# Nanobody mutations at the interface with a Sphingomonas antibiotic biosynthesis monooxygenase

Target, antibiotic biosynthesis monooxygenase from Sphingomonas: MDGARFLRIGGRFMPRHRGGQVMLIVTGAVIAAPDTVDTIVAEAARHVAQSRTERGCIAHAWHRDPDDPLRIVFLERWTDMAALRTHFAHPGSARFMTTMRGHAQAIEPIEIFEAMPVAP

Starting nanobody, numbered sequentially along the chain: EVQLLESGGGLVQAGDSLRLSCAASGRSIITYTIGWFRQAPGKEREFVAAIELILEKTYYADSVKGRFTISRDNAKNTVYLQMNSLKPEDTAIYYCAAVHFASGGGVDKPSEYRYWGQGTQVTVSS

Backbone model:
């Protein structure tokens, strides 16, 4: 065994990529109002900064959509589902969601994708 | 957009077991809370059980605790309600409902849920 391990993806076993593992990509967005966008951005910045300190966070970022300045977009990469579940259970994530529900006009559904780096 | 379809209802005798299914389509429900509610004739819709799928956290009404178990099959995008030791007072139309990423508060409130199935009848005779 050359260090490869099987992963379950869609009911199939797949060997892990050499030097890499299946990671998680998380996408999301919130739609602010003109009078709430500063509050949303401040909480987004706090949440992202805290998330970057968590075990298993590879990347976490926010930005305004250049085609819609009220749409705040999130892109995240996490090492595994255990790390992501810990992140979702964190009190900082509950604070983030409470702030978004209280101030956003809409919250786009969070989506989670399994991904592997393309091999060189 | 999430669509929900309940199945598995029927007529059973007191003491029997029954498993309800809530099959979701349209998108993965992994970031959703799925709740089961029931409504007997002439009564308000009553909370039964819920699961926060990503957190794997479950909730039960006191009247069903110990008898009912909520579970999931992520590959099938489906949540189950296993109902054991059924009683005549469990007779109702059972609905599943979904809301995106609820965090504990209000999982027992029908008003917190955005998407609803059409329901499946459960009848428990003595």
């Amino acid at each position: 065994m050359d260090g490869a391990r099987f992963l379950r993806i869609g009911g199939r076993f797949m060997p892990r990529h050499r030097g890499g593992q299946v990671m998680l990509i998380v996408t999301g967005a919130v739609i602010a109002a003109p009078d709430t966008v500063d509050t949303i951005v401040a909480e987004a910045a706090r949440h992202v900064a805290q998330s970057r300190t968590e075990r298993g966070c590879i990347a976490h970022a926010w930005h305004r959509d250049p085609d819609d300045p009220l749409r705040i977009v999130f892109l995240e990469r996490w090492t595994d589902m255990a790390a992501l579940r810990t992140h979702f259970a964190h009190p900082g994530s509950a604070r983030f969601m409470t702030t978004m529900r209280g101030h956003a006009q809409a919250i786009e559904p969070i989506e989670i994708f399994e991904a592997m780096p393309v091999a060189p | 957009e999430v669509q929900l379809l309940e199945s598995g209802g029927g007529l059973v005798q007191a003491g029997d077991s029954l498993r309800l299914s809530c099959a979701a389509s349209g998108r993965s429900i992994i970031t959703y809370t799925i709740g089961w509610f029931r409504q007997a004739p002439g009564k308000e819709r009553e909370f039964v059980a819920a699961i926060e799928l990503i957190l794997e956290k479950t909730y039960y009404a006191d009247s069903v605790k110990g008898r009912f178990t909520i579970s999931r099959d992520n590959a099938k995008n489906t949540v189950y309600l296993q109902m054991n030791s059924l009683k005549p007072e469990d007779t109702a139309i059972y609905y599943c409902a979904a809301v995106h990423f609820a965090s504990g508060g209000g999982v027992d409130k029908p008003s917190e849920y955005r998407y609803w199935g059409q329901g499946t009848q459960v009848t428990v005779s003595s």

All structures and binding effects here are computed predictions, so experiments might show something different.

## CDR3 and the target's Ile107–Ile110 segment

Phe101Tyr, in CDR3, leaves the nanobody a stronger predicted binder. Like phenylalanine, the tyrosine rests against target Phe88 and hydrogen-bonds through its backbone to target Arg101, but it also reaches target Met97. Binder Ala102 gains contact with target Ile107. Extending the ring while preserving aromatic packing may improve the fit, and this design becomes the baseline.

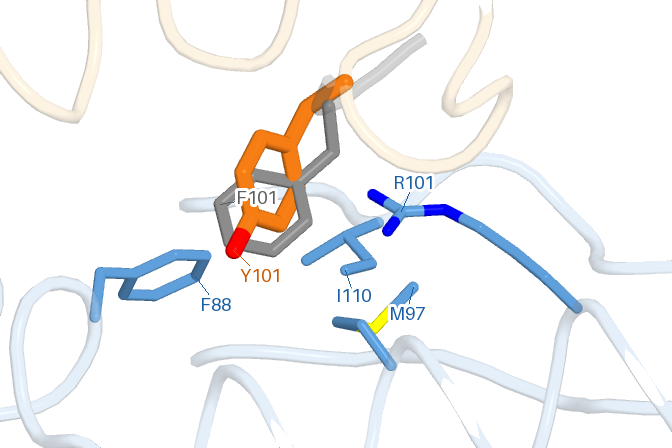
Phe101Tyr, with the old side chain in gray, the new one in orange, and target Phe88, Met97, Arg101 and Ile110 in blue. Dashes in these pictures mark polar contacts in a single prediction; only those that persist from model to model count as bonds in the text.

In a word, the prediction for His100Asn is better. Histidine lies against target Pro109 and Ile110 and hydrogen-bonds to the Ile110 backbone. Asparagine keeps that bond and the Pro109 contact, while packing against Ile110 passes to binder Ala102. A smaller polar side chain plausibly satisfies the backbone while letting its neighbor settle in. The baseline now carries His100Asn+Phe101Tyr.

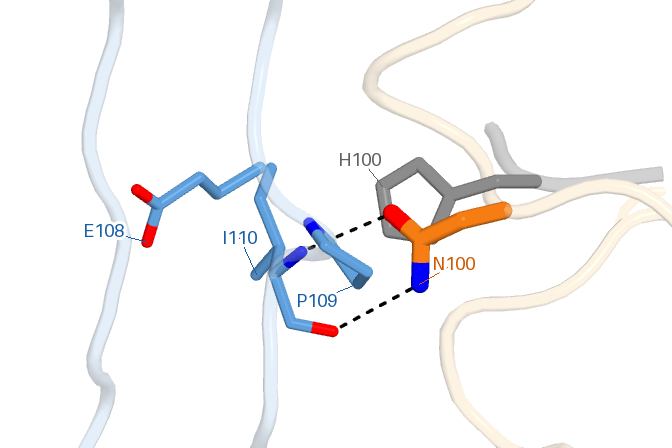
His100Asn beside target Glu108, Pro109 and Ile110.

Under the Tyr101Glu variant, interaction with the target is expected to be strongly disfavored. The backbone bond to target Arg101 survives, but packing against target Phe88 disappears. Binder Leu53 also loses its backbone bond to target Arg85, and binder Ala102 parts from target Ile107. A carboxylate is probably a poor substitute for a ring on this nonpolar surface, and Tyr101 stays.

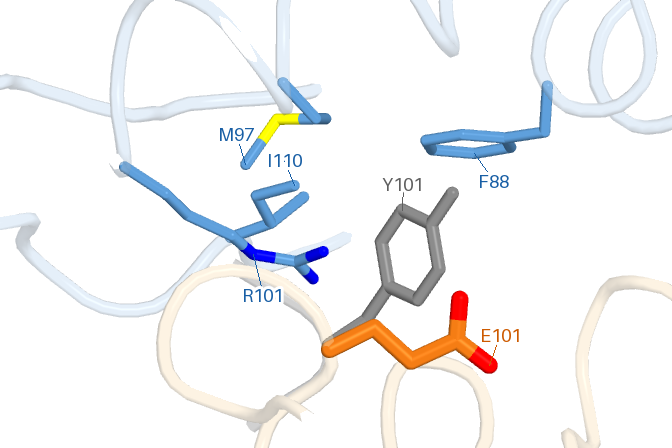
Tyr101Glu with target Phe88, Met97, Arg101 and Ile110.

Asn100Lys leaves the design a far weaker predicted binder. Asparagine touches target Pro109 and bonds to the backbone of target Ile110, whereas the lysine variant cannot be placed reliably on the target. Length or charge could be responsible, but there are no dependable new contacts to explain the result. The baseline is unchanged.

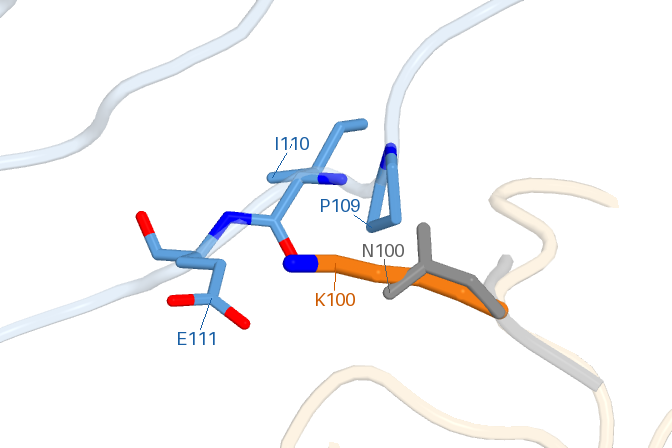
Asn100Lys superimposed on the baseline pose, near target Pro109, Ile110 and Glu111.

Summed up in a word, the modelled effect of Ser103Gln is beneficial. Serine only grazes target Arg101 and Ile107. Glutamine hydrogen-bonds to the Ile107 backbone and lies against target Ile107 and Pro109, although binder Ala102 gives up its own Ile107 contact. The longer side chain seems to bring an amide within reach of the target's main chain. Ser103Gln joins His100Asn+Phe101Tyr in the baseline.

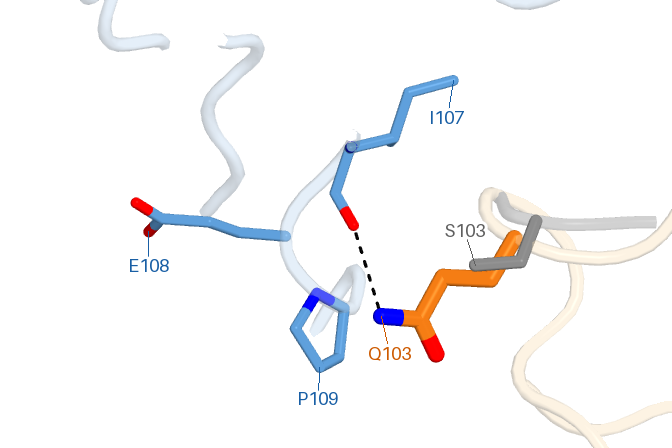
Ser103Gln alongside target Ile107, Glu108 and Pro109.

## CDR2 at target Met81 and Phe88

With Ile54Gln in CDR2, binding is predicted to be heavily disfavored. Isoleucine sits against Met81 and Phe88 on a helical part of the target. Glutamine retains the Phe88 contact and the backbone bond to target Arg85 but loses Met81, while binder Asn100 gains contact with target Ile110. The likely cost is a polar amide in a hydrophobic patch, and Ile54 is retained.

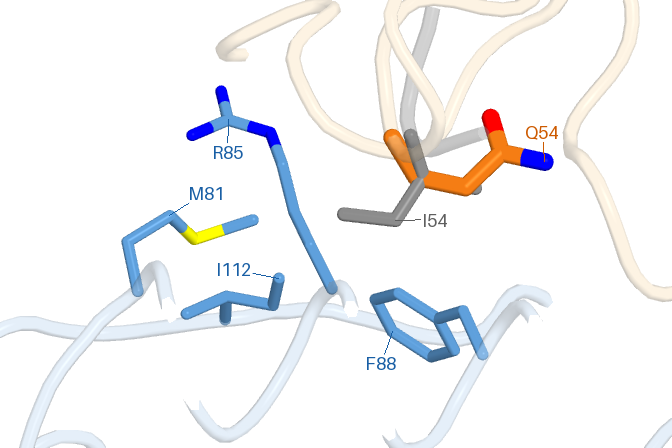
Ile54Gln among target Met81, Arg85, Phe88 and Ile112.

## CDR1 and CDR3 around target Ile110

Thr31Arg, in CDR1, makes the nanobody a much weaker binder in the prediction. Threonine hydrogen-bonds to the backbone of target Ile110 and nestles against Ile110 and Ile112. Arginine trades all of this for a salt bridge to target Glu111. Elsewhere, binder Tyr101 picks up target Ile110, and binder Gln103 picks up target Glu108. These gains apparently cannot replace the close fit of a short hydroxyl side chain, and the mutation is dropped.

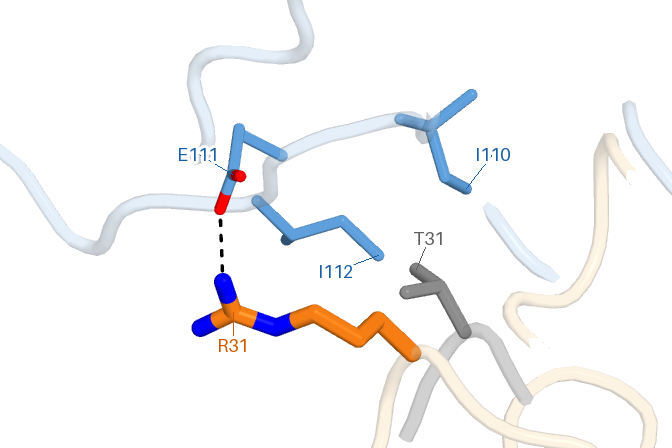
Thr31Arg next to target Ile110, Glu111 and Ile112.

In brief, the computed outcome of Asn100Trp in CDR3 is far worse. Tryptophan spreads across target Met97, Ile107, Pro109 and Ile110 but lacks asparagine's bond to the Ile110 backbone. Binder Ala102 and Gln103 lose their contacts with Ile110 and Pro109, respectively, and binder Leu53 loses its bond to target Arg85. The bulky ring appears to gain surface at the expense of the surrounding fit. Asn100 remains.

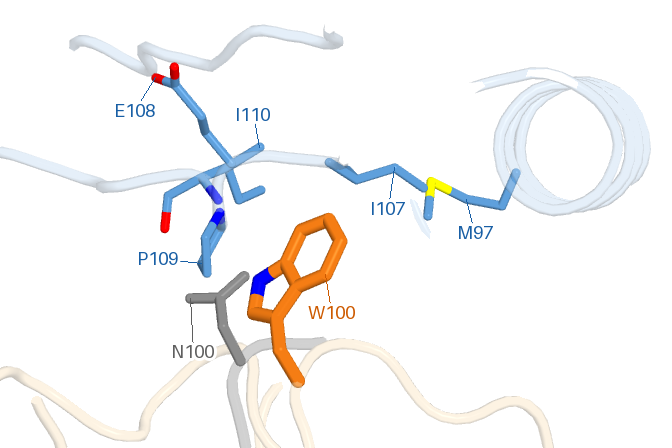
Asn100Trp with target Met97 and Ile107 through Ile110.

## CDR2 along target Arg85, Phe88 and Ala89

Under the Leu55Gly variant, the modelled interaction is disfavored. Leucine covers target Phe88 and Ala89, whereas glycine makes no lasting contact. Binder Leu53 now touches Phe88, but binder Tyr101 no longer does, and the backbone bonds from binder Leu53 and Ile54 to target Arg85 are lost. Removing the side chain probably costs packing and may also loosen the loop. The baseline keeps Leu55.

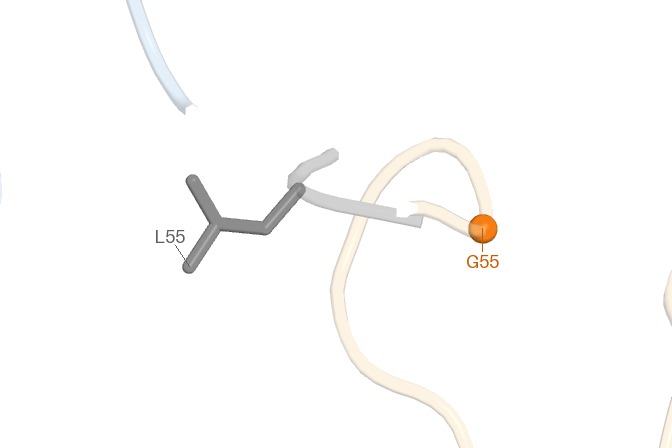
Leu55Gly, with the baseline binder superimposed on the variant's pose.

Leu55Ala leaves the nanobody a weaker predicted binder than the baseline. Alanine still touches target Phe88 and Ala89, and binder Ile54 gains target Ile112, so the contacts alone do not explain the decline. Taken with the glycine design, it suggests that leucine's larger nonpolar surface matters. This mutation is not carried forward.

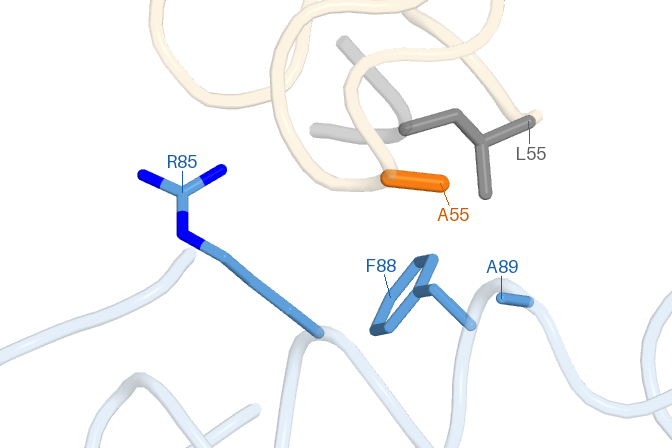
Leu55Ala facing target Arg85, Phe88 and Ala89.

The word for the predicted effect of Glu56Gln is neutral. Glutamine still leans on target Arg85 but cannot form glutamate's salt bridge with it. That charge pair may contribute little net energy, as is common where water competes for charged groups. With no clear gain, the baseline retains Glu56.

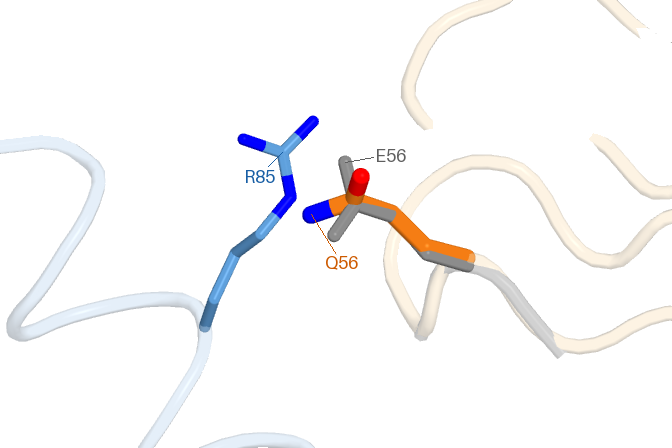
Glu56Gln beside target Arg85.

## CDR1 and CDR3 along target Ile107–Ile112

With Thr31Ser in CDR1, interaction with the target is expected to be essentially unaffected. Serine reproduces threonine's bond to the backbone of target Ile110 and its packing against Ile110 and Ile112. Binder Ile54 gains contact with Ile112, while binder Leu53 loses its bond to target Arg85. Set beside the arginine design, this suggests that a short side chain with a hydroxyl matters more than threonine's methyl group. Thr31 stays in the baseline.

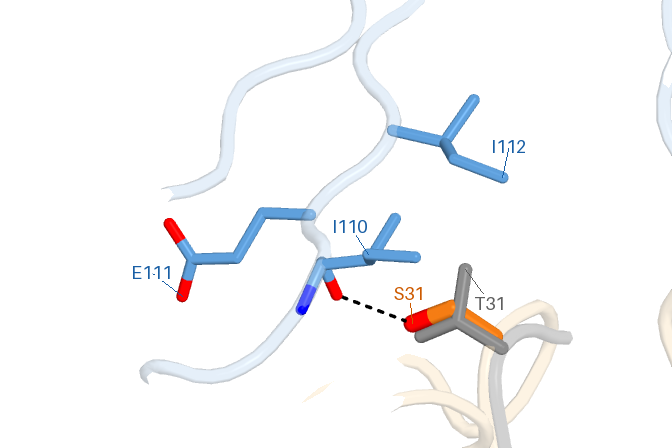
Thr31Ser near target Ile110, Glu111 and Ile112.

Asn100Tyr, in CDR3, yields a far weaker modelled binder. Tyrosine keeps the contact with target Pro109 and the bond to the backbone of target Ile110, and adds packing against target Ile107 and Ile110. However, binder Thr31, Leu53 and Tyr101 lose their hydrogen bonds to target Ile110, Arg85 and Arg101, respectively. As with tryptophan, a large ring seems to disturb the wider interface, here even with the local bond intact. The baseline is unchanged.

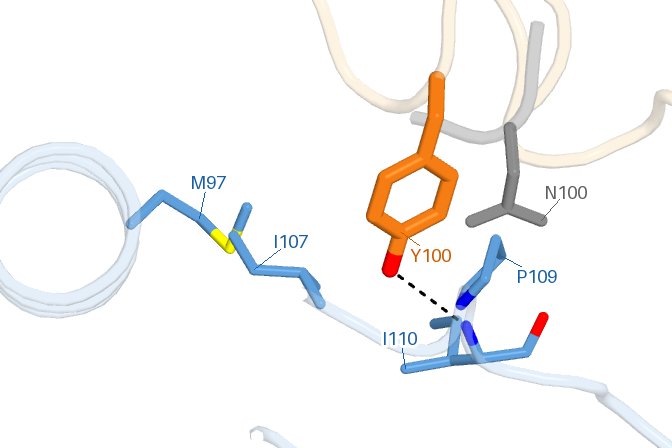
Asn100Tyr among target Met97, Ile107, Pro109 and Ile110.

Put in a word, predicted binding with Ala102Leu is worse. Alanine touches only target Ile110. Leucine adds target Met97 and Ile107 and bonds through its backbone to target Arg101, while binder Leu53 loses its bond to target Arg85. The contacts do not clearly account for the outcome, though the extra bulk may shift how the nanobody sits. Ala102 is kept.

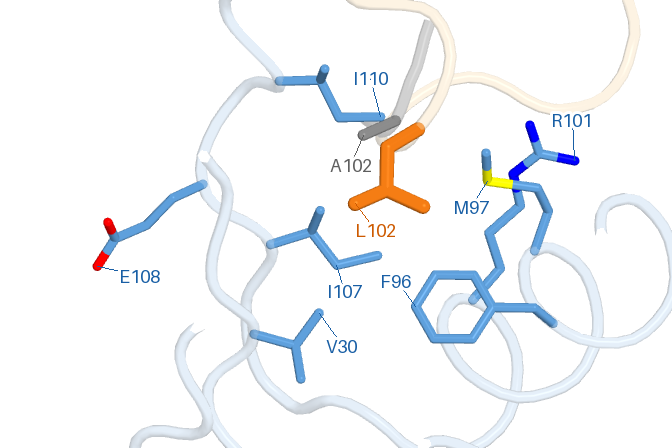
Ala102Leu with surrounding target residues, including Phe96, Met97, Arg101, Ile107 and Ile110.

Under Asn100Lys, now made on the baseline containing Gln103, interaction is predicted to be strongly disfavored. Asparagine's contacts with target Pro109 and the Ile110 backbone again give way to an uncertain binding arrangement, so the structural cause remains unresolved. The mutation is not adopted.

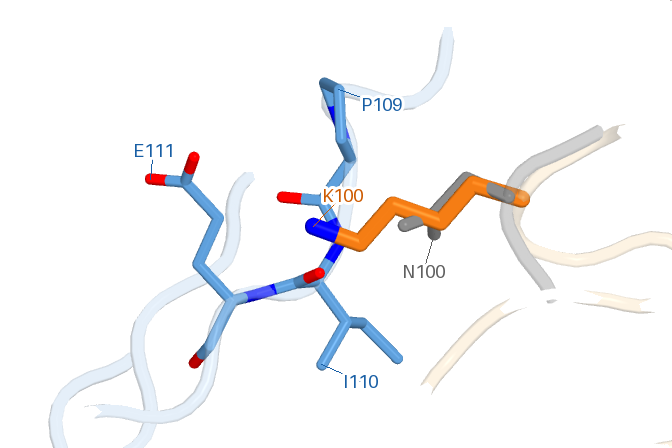
Asn100Lys overlaid on the pose of the Gln103-containing baseline, with target Pro109, Ile110 and Glu111.

## The whole interface

The best design is His100Asn+Phe101Tyr+Ser103Gln. It is predicted to bind far better than the starting nanobody, and its interface is modelled with confidence.

Final sequence: EVQLLESGGGLVQAGDSLRLSCAASGRSIITYTIGWFRQAPGKEREFVAAIELILEKTYYADSVKGRFTISRDNAKNTVYLQMNSLKPEDTAIYYCAAVNYAQGGGVDKPSEYRYWGQGTQVTVSS

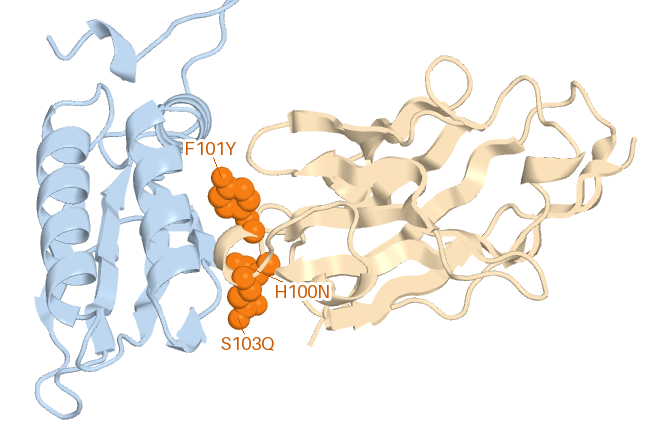
The final complex, with the target in pale blue, the binder in pale orange and the side chains of His100Asn+Phe101Tyr+Ser103Gln as orange spheres.

Along target Ile107–Ile112, the predictions favor neutral polar side chains sized to reach the backbone. Threonine or serine at binder position 31 and asparagine at 100 bond to target Ile110, and glutamine at 103 bonds to target Ile107. Alanine suits binder position 102 better than leucine does.

On the helical surface formed by target Met81, Phe88 and Ala89, the predictions favor substantial hydrophobic or aromatic side chains: binder Ile54, Leu55 and Tyr101. Target Arg85 and Arg101 hydrogen-bond to the backbones of CDR2 and CDR3, respectively, while the charge at binder position 56 appears dispensable.

The predictions disfavor arginine at binder position 31, glutamine at 54, very small residues at 55, lysine or large rings at 100, and glutamate at 101. Across these designs, preserving backbone hydrogen bonds and nonpolar packing appears to count for more than adding bulk or a salt bridge.